Scientist: How does a nanobody grip a helical surface where acidic and basic side chains surround small nonpolar patches? That is the problem posed by our target, a MarR family transcriptional regulator.

The target sequence is MARHSSSGSSYTPTPAPISSPLSEASVLPGNLLRRCHQISVAIFLRKCEAYQLTQLQYIILCALEEKGPIDQITLGGATALDRNTVAVVVRKLEERGLVTRQRNPRDRRSMQVTLTKDGIRLRHDVEPAVAEVQKEILAPLSESERETLCRLLQTLADENNHLSRVPINFAG

The starting nanobody is QVQLVESGGGLVQPGRSLRLSCAASGYTSRPNRMAWYRQAPGKQRELVASIWAKFLEFYADSVKGRFTISRDNGKNTVYLQMNSLKPEDTAVYYCNVNNNEYWGQGTQVTVSS

Predicted starting complex, target first:
């Protein structure tokens, strides 16, 4: 039985709003940031494939070169990474001989992380590829748009840095 | 407290070159972003060029190909090499660090025949 939707002054029913929850969610800044992060990871892995290096591994190598031997808690603060992420990345770097770990002489409960000669060499060797990653991430934008995006991203990251070390755990 | 000292400005004929420098002091870590802005009389201050660490350089369309921004390795000094200068480049030039609120006195660049 067909349903009438007309009123006394109109026979054209007002259509129900079209529900499009994926399309609506897809334009949210949080989802756009997630997608852009996923894309940046993909570009990094492709451009740095010859070095078998991830973004997080690169950032940790940079921090160790700049700050010298430091414990994993301090390294997390310097890189804005949570404790679990730092531990996983440092272990993978150690397995490759790029860093070493030893107990902190001033606090035997913590591990001091030190960049090896091979780690220093790799960090320097990969740098031109890392520069190309940044250019490719920004390639769809005009030059003024690229500069603006970098400033806005820096603002978002700096003003919300207290949240950058919140552990990311996936409960099953 | 951050201090910015610009230098290298002057009066030059069109087509000539100048090199500006800016020494930044009073901050505890190396700046991520260093930039040059300029302000002509009666106009708003505009971005001329910026350099983000050693990876990215950005230029205003009006100076692209003629100006080059650079920074000293290990120092907190930023440079602007300005080639093929035009009268339209006449302005006070200011350096800027980390998109901050601190500005120096600037250095005057005048391009005129």
């Amino acid at each position: 039985m067909a349903r009438h939707s007309s009123s006394g002054s109109s026979y054209t029913p007002t259509p129900a709003p079209i529900s499009s929850p994926l399309s609506e969610a897809s334009v949210l800044p949080g989802n756009l940031l997630r997608r852009c992060h996923q894309i940046s990871v993909a570009i990094f892995l492709r451009k740095c494939e010859a070095y078998q290096l991830t973004q997080l591994q690169y950032i940790i190598l940079c921090a160790l070169e700049e700050k010298g031997p430091i414990d994993q808690i301090t390294l997390g603060g310097a890189t804005a990474l949570d404790r679990n992420t730092v531990a996983v990345v440092v272990r993978k770097l150690e397995e490759r001989g790029l860093v070493t770990r030893q107990r902190n002489p001033r606090d035997r409960r913590s591990m001091q992380v030190t960049l090896t000669k091979d780690g220093i060499r790799l960090r320097h060797d990969v740098e031109p590829a890392v520069a190309e990653v940044q250019k490719e991430i920004l390639a769809p934008l005009s030059e003024s748009e690229r500069e603006t995006l970098c400033r806005l991203l820096q603002t978002l990251a700096d003003e919300n840095n207290h949240l950058s070390r919140v552990p990311i755990n996936f409960a099953g | 407290q951050v201090q910015l000292v610009e230098s290298g400005g002057g009066l030059v004929q069109p087509g000539r070159s100048l090199r500006l420098s800016c020494a930044a002091s009073g901050y505890t870590s190396r700046p991520n972003r260093m930039a040059w802005y300029r302000q002509a009389p009666g106009k708003q201050r505009e971005l001329v060029a910026s350099i983000w660490a050693k990876f990215l350089e950005f230029y205003a369309d009006s100076v692209k190909g003629r100006f080059t921004i650079s920074r000293d390795n290990g120092k907190n000094t930023v440079y602007l090499q300005m080639n093929s200068l035009k009268p339209e480049d006449t302005a006070v030039y200011y350096c800027n660090v980390n998109n901050n609120e601190y500005w120096g006195q600037g250095t005057q660049v005048t391009v005129s025949s």

Colleague: It has to cover the nonpolar patches while finding partners for the charges. Every structure and outcome here is a computer prediction, untested by experiment. Numbering runs sequentially along each chain, without an antibody scheme. Mutated residues are always the binder's, and the residues they touch are the target's.

Scientist: The start is our working design. What about tyrosine in place of Asn32, phenylalanine in place of Leu56 and asparagine in place of Phe58? In CDR1, Asn32 grazes Gln154. In CDR2, Leu56 rests on Gln134 and Leu138, while Phe58 covers Glu143, Arg146, Glu147 and Cys150.

Colleague: This mutant is predicted to be very harmful, with no reliable binding pose. Losing the broad ring at 58 may matter, though the mutations cannot be separated.

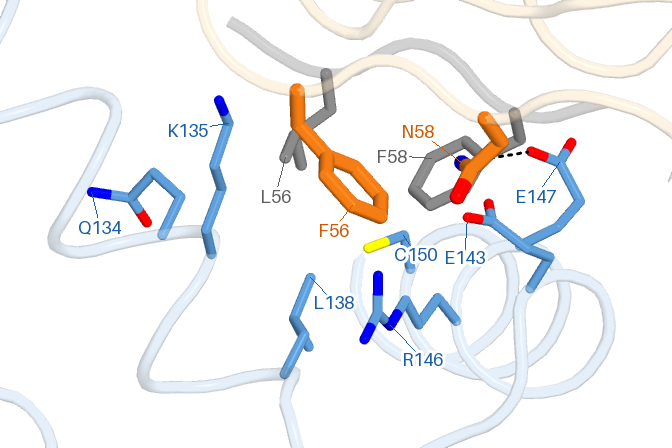
Asparagine in place of Phe58 and phenylalanine in place of Leu56 near the target's Leu138 and Cys150, with old side chains gray, new ones orange and target residues blue. Each close-up shows one of several predicted models, with close polar atoms joined by dashes; the description keeps to bonds found in a majority of the models.

Scientist: Take arginine in place of Ser50, proline in place of Phe58 and aspartate in place of Asn99. Ser50 hydrogen-bonds to Glu147, and Asn99, in CDR3, just brushes Arg151.

Colleague: The set is predicted to be severely harmful, and the placement becomes uncertain. Arginine complements glutamate in charge but may not fit a serine's space, and proline could distort the backbone.

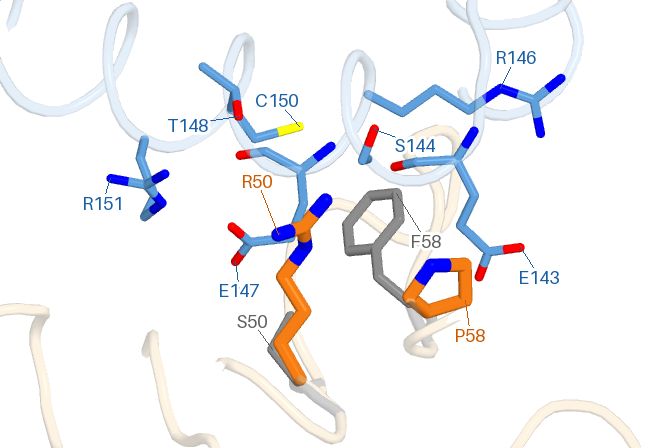
Proline in place of Phe58 and arginine in place of Ser50, overlaid on the earlier pose near the target's Glu143, Glu147 and Arg151.

Scientist: And isoleucine in place of Pro31, with phenylalanine in place of Tyr59? Pro31 has no lasting contact, and Tyr59's backbone hydrogen-bonds to Glu143.

Colleague: These are predicted to be harmless, leaving things about level, so the working design stays. Ile31 makes no steady contact, and Phe59 keeps the bond, which needs no side-chain hydroxyl. The binder's Phe58 gains Leu138, while Leu56 loses its contacts and Lys54 stops packing against Glu127.

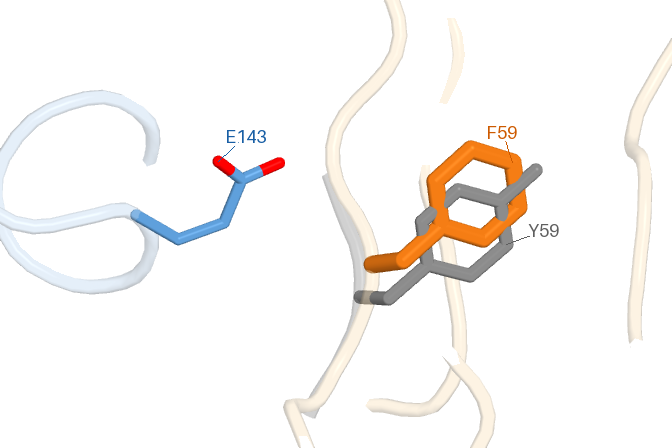
Phenylalanine in place of Tyr59, beside the target's Glu143.

Scientist: Suppose the partners of Glu147 and Glu143 grow, with phenylalanine in place of Ser50 and tryptophan in place of Tyr59.

Colleague: That is predicted to be strongly harmful. No dependable pose emerges. Phenylalanine cannot supply serine's hydrogen bond, and either larger ring might crowd its surroundings.

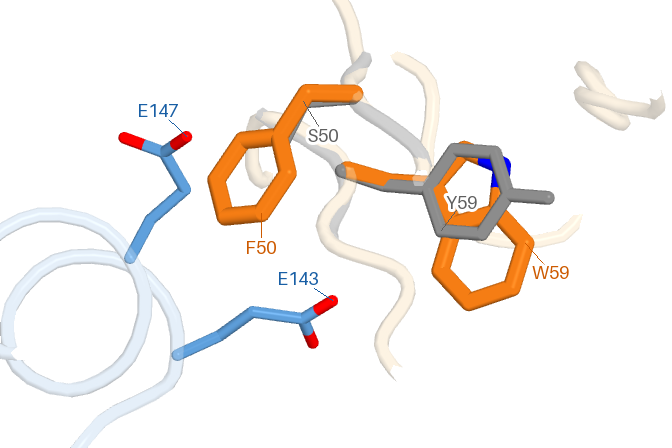
Phenylalanine in place of Ser50 and tryptophan in place of Tyr59, overlaid on the earlier pose by the target's Glu143 and Glu147.

Scientist: Consider lysine in place of Arg33, tryptophan in place of Phe55 and glutamate in place of Leu56. Arg33 forms a salt bridge with Glu147 and lies against the like-charged Arg151. Phe55 sits on Glu127, Val130 and Ala131, and Leu56 reaches Leu138.

Colleague: Together they are predicted to be very harmful, leaving the complex ill defined. Glutamate brings charge to a nonpolar contact, and lysine, though positive, may not reproduce arginine's hydrogen bonds.

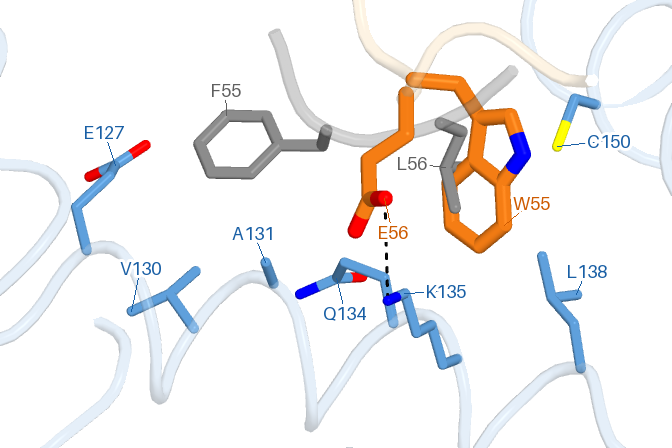
Tryptophan in place of Phe55 and glutamate in place of Leu56, near the target's Val130, Ala131 and Leu138.

Scientist: What about lysine in place of both Arg33 and Ser50, the Glu147 partners, plus tryptophan in place of Leu56, by Gln134 and Leu138?

Colleague: This is also predicted to be highly harmful, without a credible pose. Positive charge near Glu147 seems insufficient by itself, and the added bulk at 50 or 56 may not fit.

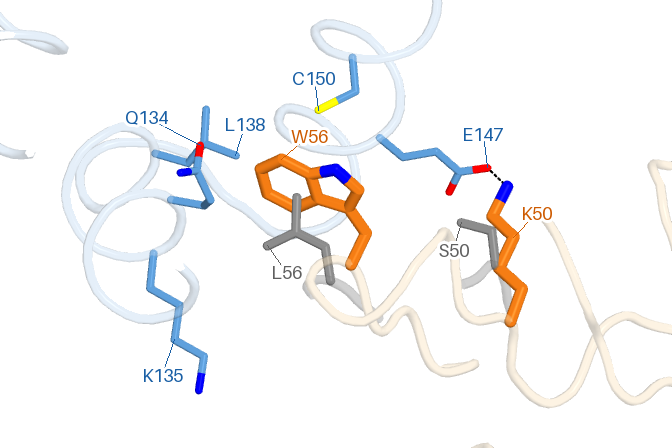
Tryptophan in place of Leu56 and lysine in place of Ser50, near the target's Gln134, Leu138 and Glu147.

Scientist: Next is glycine in place of Phe55, phenylalanine in place of Leu56 and aspartate in place of Asn99. The old residues meet the Val130 patch, Leu138 and, faintly, Arg151.

Colleague: The combination is predicted to be severely harmful. No convincing arrangement remains. Glycine removes the ring covering Val130 and Ala131, and a ring next door presumably cannot substitute.

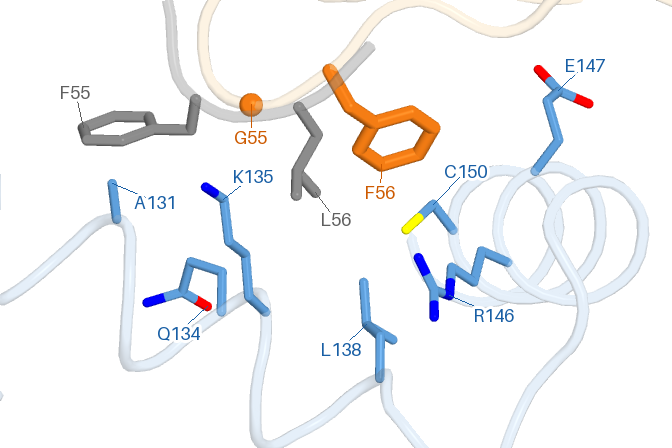
Phenylalanine in place of Leu56 and glycine in place of Phe55, near the target's Ala131, Gln134 and Leu138.

Scientist: How about arginine in place of Lys54, serine in place of Phe55 and aspartate in place of Asn99? Lys54 forms a salt bridge with Glu127, close to the like-charged Arg123.

Colleague: That is predicted to be harmful, though less dramatically. The pose is still uncertain. Small, polar serine would leave the nonpolar patch poorly covered, but I cannot apportion the blame.

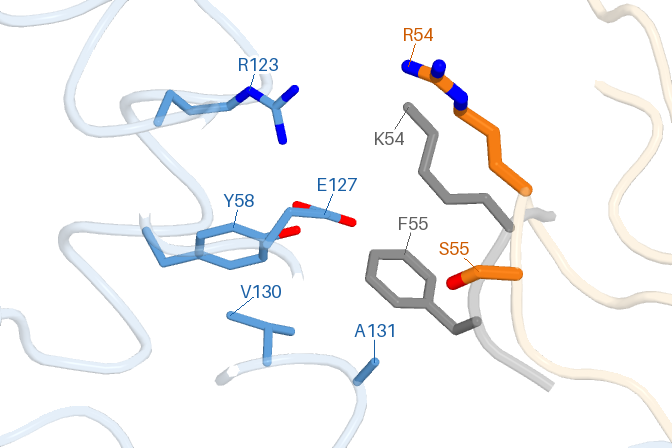
Serine in place of Phe55 and arginine in place of Lys54, near the target's Arg123, Glu127 and Val130.

Scientist: Take isoleucine in place of Asn32, tryptophan in place of Arg33 and glutamate in place of Trp52. Like Arg33, Trp52 bonds to Glu147, and it also lies across Cys150, Arg151 and Gln154.

Colleague: This mutant is predicted to be very harmful and has no trustworthy pose. It removes a salt bridge and a broad ring while putting an acid beside Glu147, where repulsion is likely.

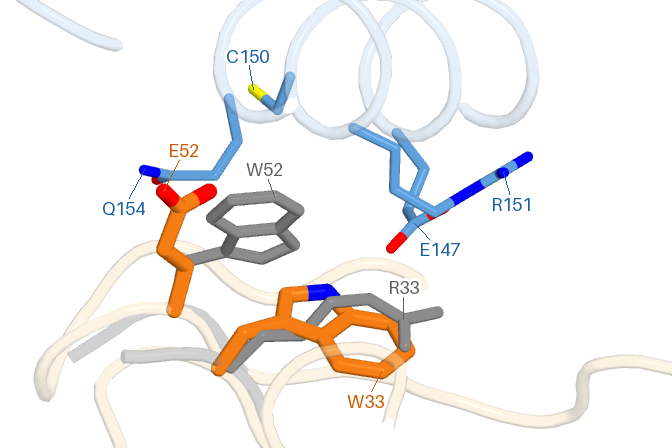
Glutamate in place of Trp52 and tryptophan in place of Arg33, overlaid on the earlier pose by the target's Glu147, Cys150 and Arg151.

Scientist: And histidine in place of Arg33, tyrosine in place of Leu56 and asparagine in place of Phe58? That changes residues on Glu147, Leu138 and Cys150.

Colleague: They are predicted to be strongly harmful, with the placement unresolved. Histidine is shorter and mostly neutral, so it probably cannot keep the salt bridge, and asparagine offers little nonpolar surface.

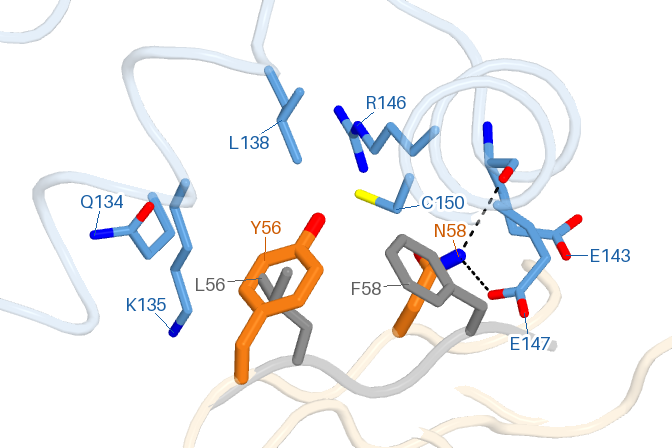
Asparagine in place of Phe58 and tyrosine in place of Leu56, near the target's Leu138, Arg146 and Cys150.

Scientist: What happens with tyrosine in place of both Trp52 and Phe58, the rings that share Cys150?

Colleague: The pair is predicted to be very harmful, and no firm pose results. Being aromatic is apparently not enough. Tyrosine lacks tryptophan's shape and ring NH, and at 58 it adds a hydroxyl that needs room and a partner.

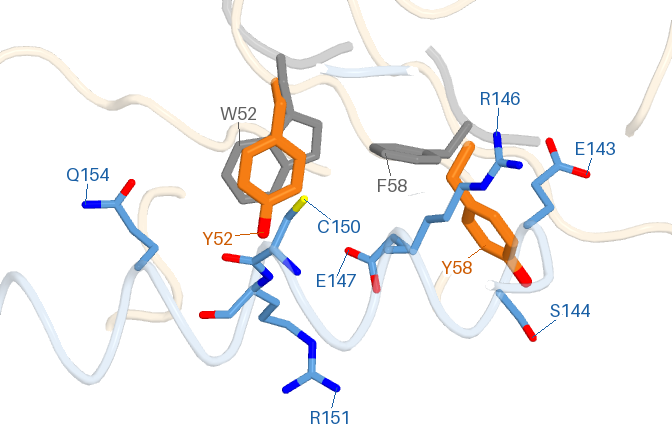
Tyrosine in place of both Phe58 and Trp52, near the target's Glu147, Cys150 and Arg151.

Scientist: Now just phenylalanine in place of Leu56 and asparagine in place of Phe58, over Leu138 and the stretch from Glu143 to Cys150.

Colleague: Those alone are predicted to be severely harmful, again without a reliable pose. So the first mutant's decline did not require Tyr32. The ring and leucine probably suit their original positions, though either mutation could be responsible.

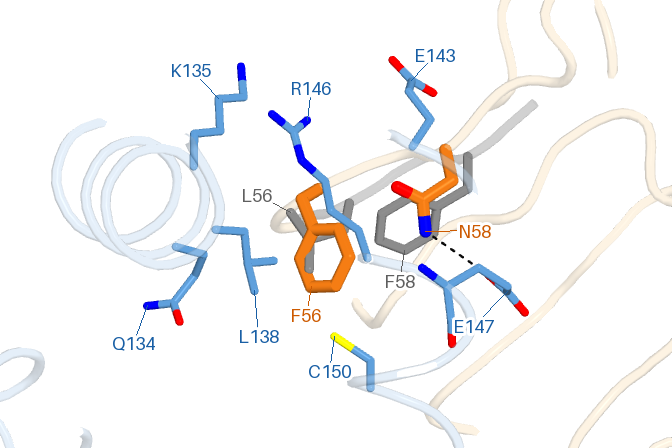
Asparagine in place of Phe58 and phenylalanine in place of Leu56, near the target's Gln134, Leu138 and Glu147.

Scientist: Consider proline in place of Phe55, tyrosine in place of Phe58 and valine in place of Tyr59. These positions touch the Val130 patch, Cys150 and Glu143.

Colleague: This is predicted to be highly harmful. The binder finds no well-defined position. Proline removes aromatic cover and might bend CDR2, although valine could in principle keep the backbone bond.

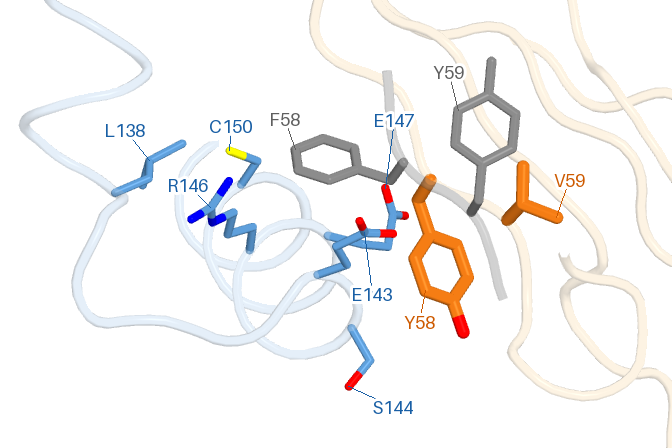
Tyrosine in place of Phe58 and valine in place of Tyr59, near the target's Glu143, Arg146 and Glu147.

Scientist: What about tyrosine in place of Asn32, aspartate in place of Asn99 and lysine in place of Asn100? Asn32 and Asn99 only skim Gln154 and Arg151, and Asn100 has no steady partner.

Colleague: This mutant is predicted to be helpful and becomes the working design. Tyr32 settles against Gln154, Asp99 packs against Arg151 and forms a salt bridge, and Lys100 has no lasting contact. The acid may ease repulsion between the binder's Arg33 and the target's Arg151, though no mutation earns sole credit. Tyr32 and Asp99 both appeared in harmful mutants earlier, so their companions probably mattered there.

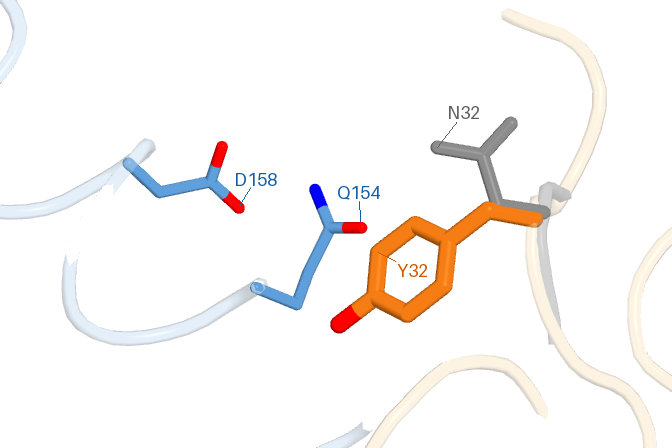
Tyrosine in place of Asn32, near the target's Gln154 and Asp158.

Scientist: From there, take glycine in place of Ser50 and arginine in place of Lys54. Ser50 hydrogen-bonds to Glu147, and Lys54 pairs with Glu127.

Colleague: The changes are predicted to be harmful. Gly50 loses its contact, Arg54 only grazes Glu127, and the binder's Phe58 slips off Glu143. Losing the hydrogen bond and salt bridge plausibly explains it.

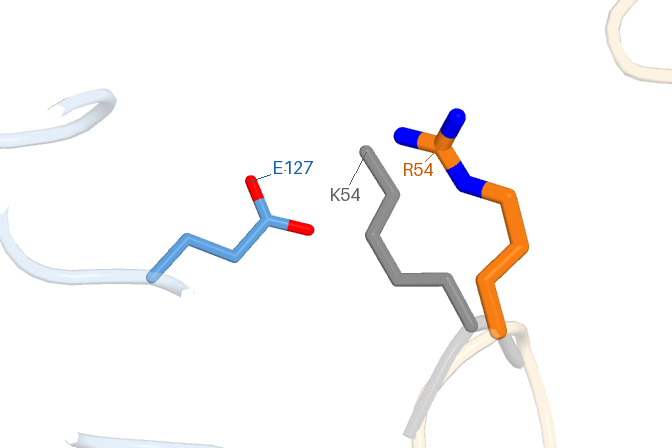
Arginine in place of Lys54, beside the target's Glu127.

Scientist: And tyrosine in place of Phe55, on Glu127, Val130 and Ala131, with valine in place of Phe58, spanning Glu143 to Cys150?

Colleague: That pair is predicted to be harmful too. Tyr55 hydrogen-bonds to the target's Tyr58 and trades Glu127 for Gln134. Val58 keeps Glu143 and Glu147 but misses Arg146 and Cys150. The binder's Arg33 also leaves Arg151, and Leu56 leaves Gln134. The lost packing may outweigh the new bond.

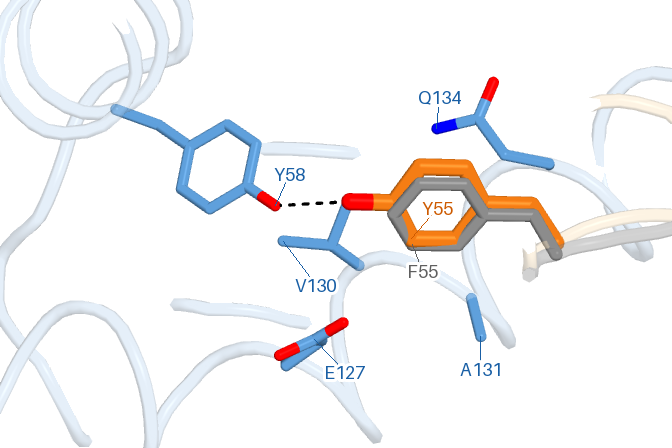
Tyrosine in place of Phe55, among the target's Tyr58, Val130, Ala131 and Gln134.

Scientist: Suppose we have phenylalanine in place of Trp52, aspartate in place of Phe58 and asparagine in place of Asp99. Both rings meet Glu147 and Cys150, and Asp99 pairs with Arg151.

Colleague: The mutant is predicted to be very harmful, with no dependable pose. It gives up tryptophan's hydrogen bond donor and the Arg151 salt bridge, and Asp58 would probably repel Glu143 and Glu147.

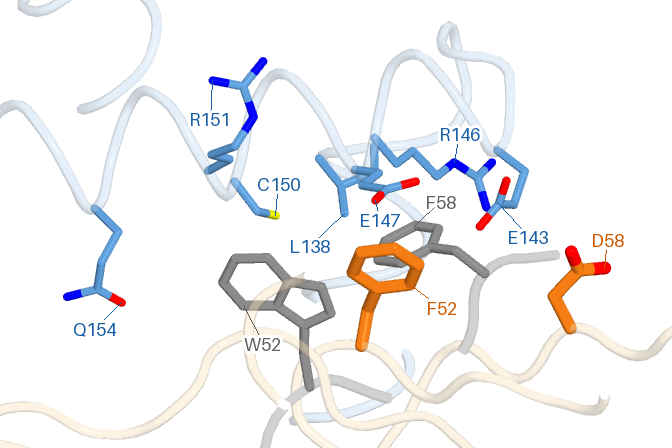
Phenylalanine in place of Trp52 and aspartate in place of Phe58, near the target's Glu143, Glu147 and Cys150.

Scientist: What of glycine in place of Ala53, in CDR2, and aspartate in place of Glu101, in CDR3? Neither old residue steadily touches the target.

Colleague: These are predicted to be helpful, and both join the working design. Neither new residue makes steady contact, so contacts don't explain the gain. A change in loop conformation is only a guess.

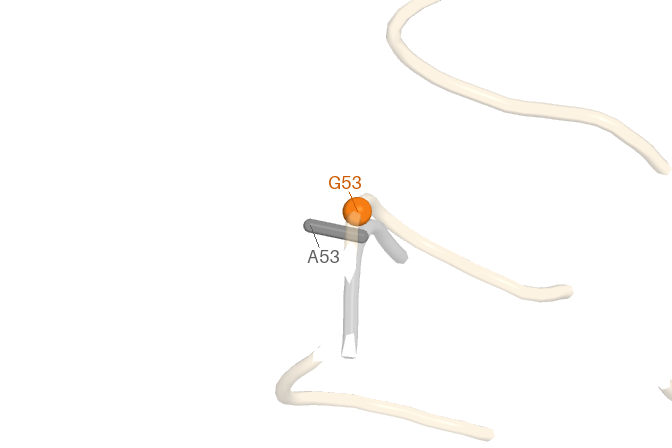
Glycine in place of Ala53, with no target residue near enough to draw.

Scientist: Which design is best overall?

Colleague: That last one, carrying Tyr32, Gly53, Asp99, Lys100 and Asp101. It is predicted to be far better than the start, with moderate confidence in its interface.

Its sequence is QVQLVESGGGLVQPGRSLRLSCAASGYTSRPYRMAWYRQAPGKQRELVASIWGKFLEFYADSVKGRFTISRDNGKNTVYLQMNSLKPEDTAVYYCNVNDKDYWGQGTQVTVSS

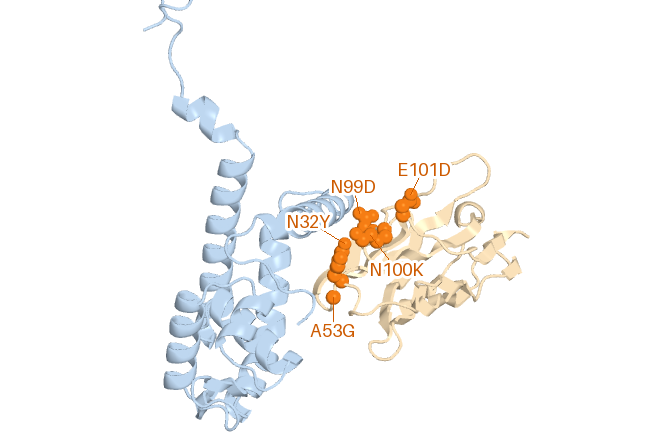
The final complex, with the target pale blue, the binder pale orange and side chains that differ from the start as orange spheres.

Scientist: So what does this target want from a binder?

Colleague: The predictions favor surrounding the target's Glu147 with a salt bridge from Arg33, hydrogen bonds from small Ser50 and broad Trp52, and packing from framework Leu47. They favor fitted nonpolar side chains in CDR2, with Phe55 over Val130 and Ala131, Leu56 against Leu138, and Phe58 sharing Cys150 with Trp52. The target's Glu143 takes a backbone bond from position 59, where tyrosine or phenylalanine serves, and a salt bridge from framework Lys64. The binder's Lys54 no longer holds Glu127, so that pairing looks less central.

At the edge, they favor an acid at 99 facing Arg151 and a ring at 32 against Gln154. They argue against bulk or glycine at 50, acids near Glu147, and shrinking or swapping the rings at 52, 55 and 58. Since the mutations always came in groups, each of these preferences remains an inference.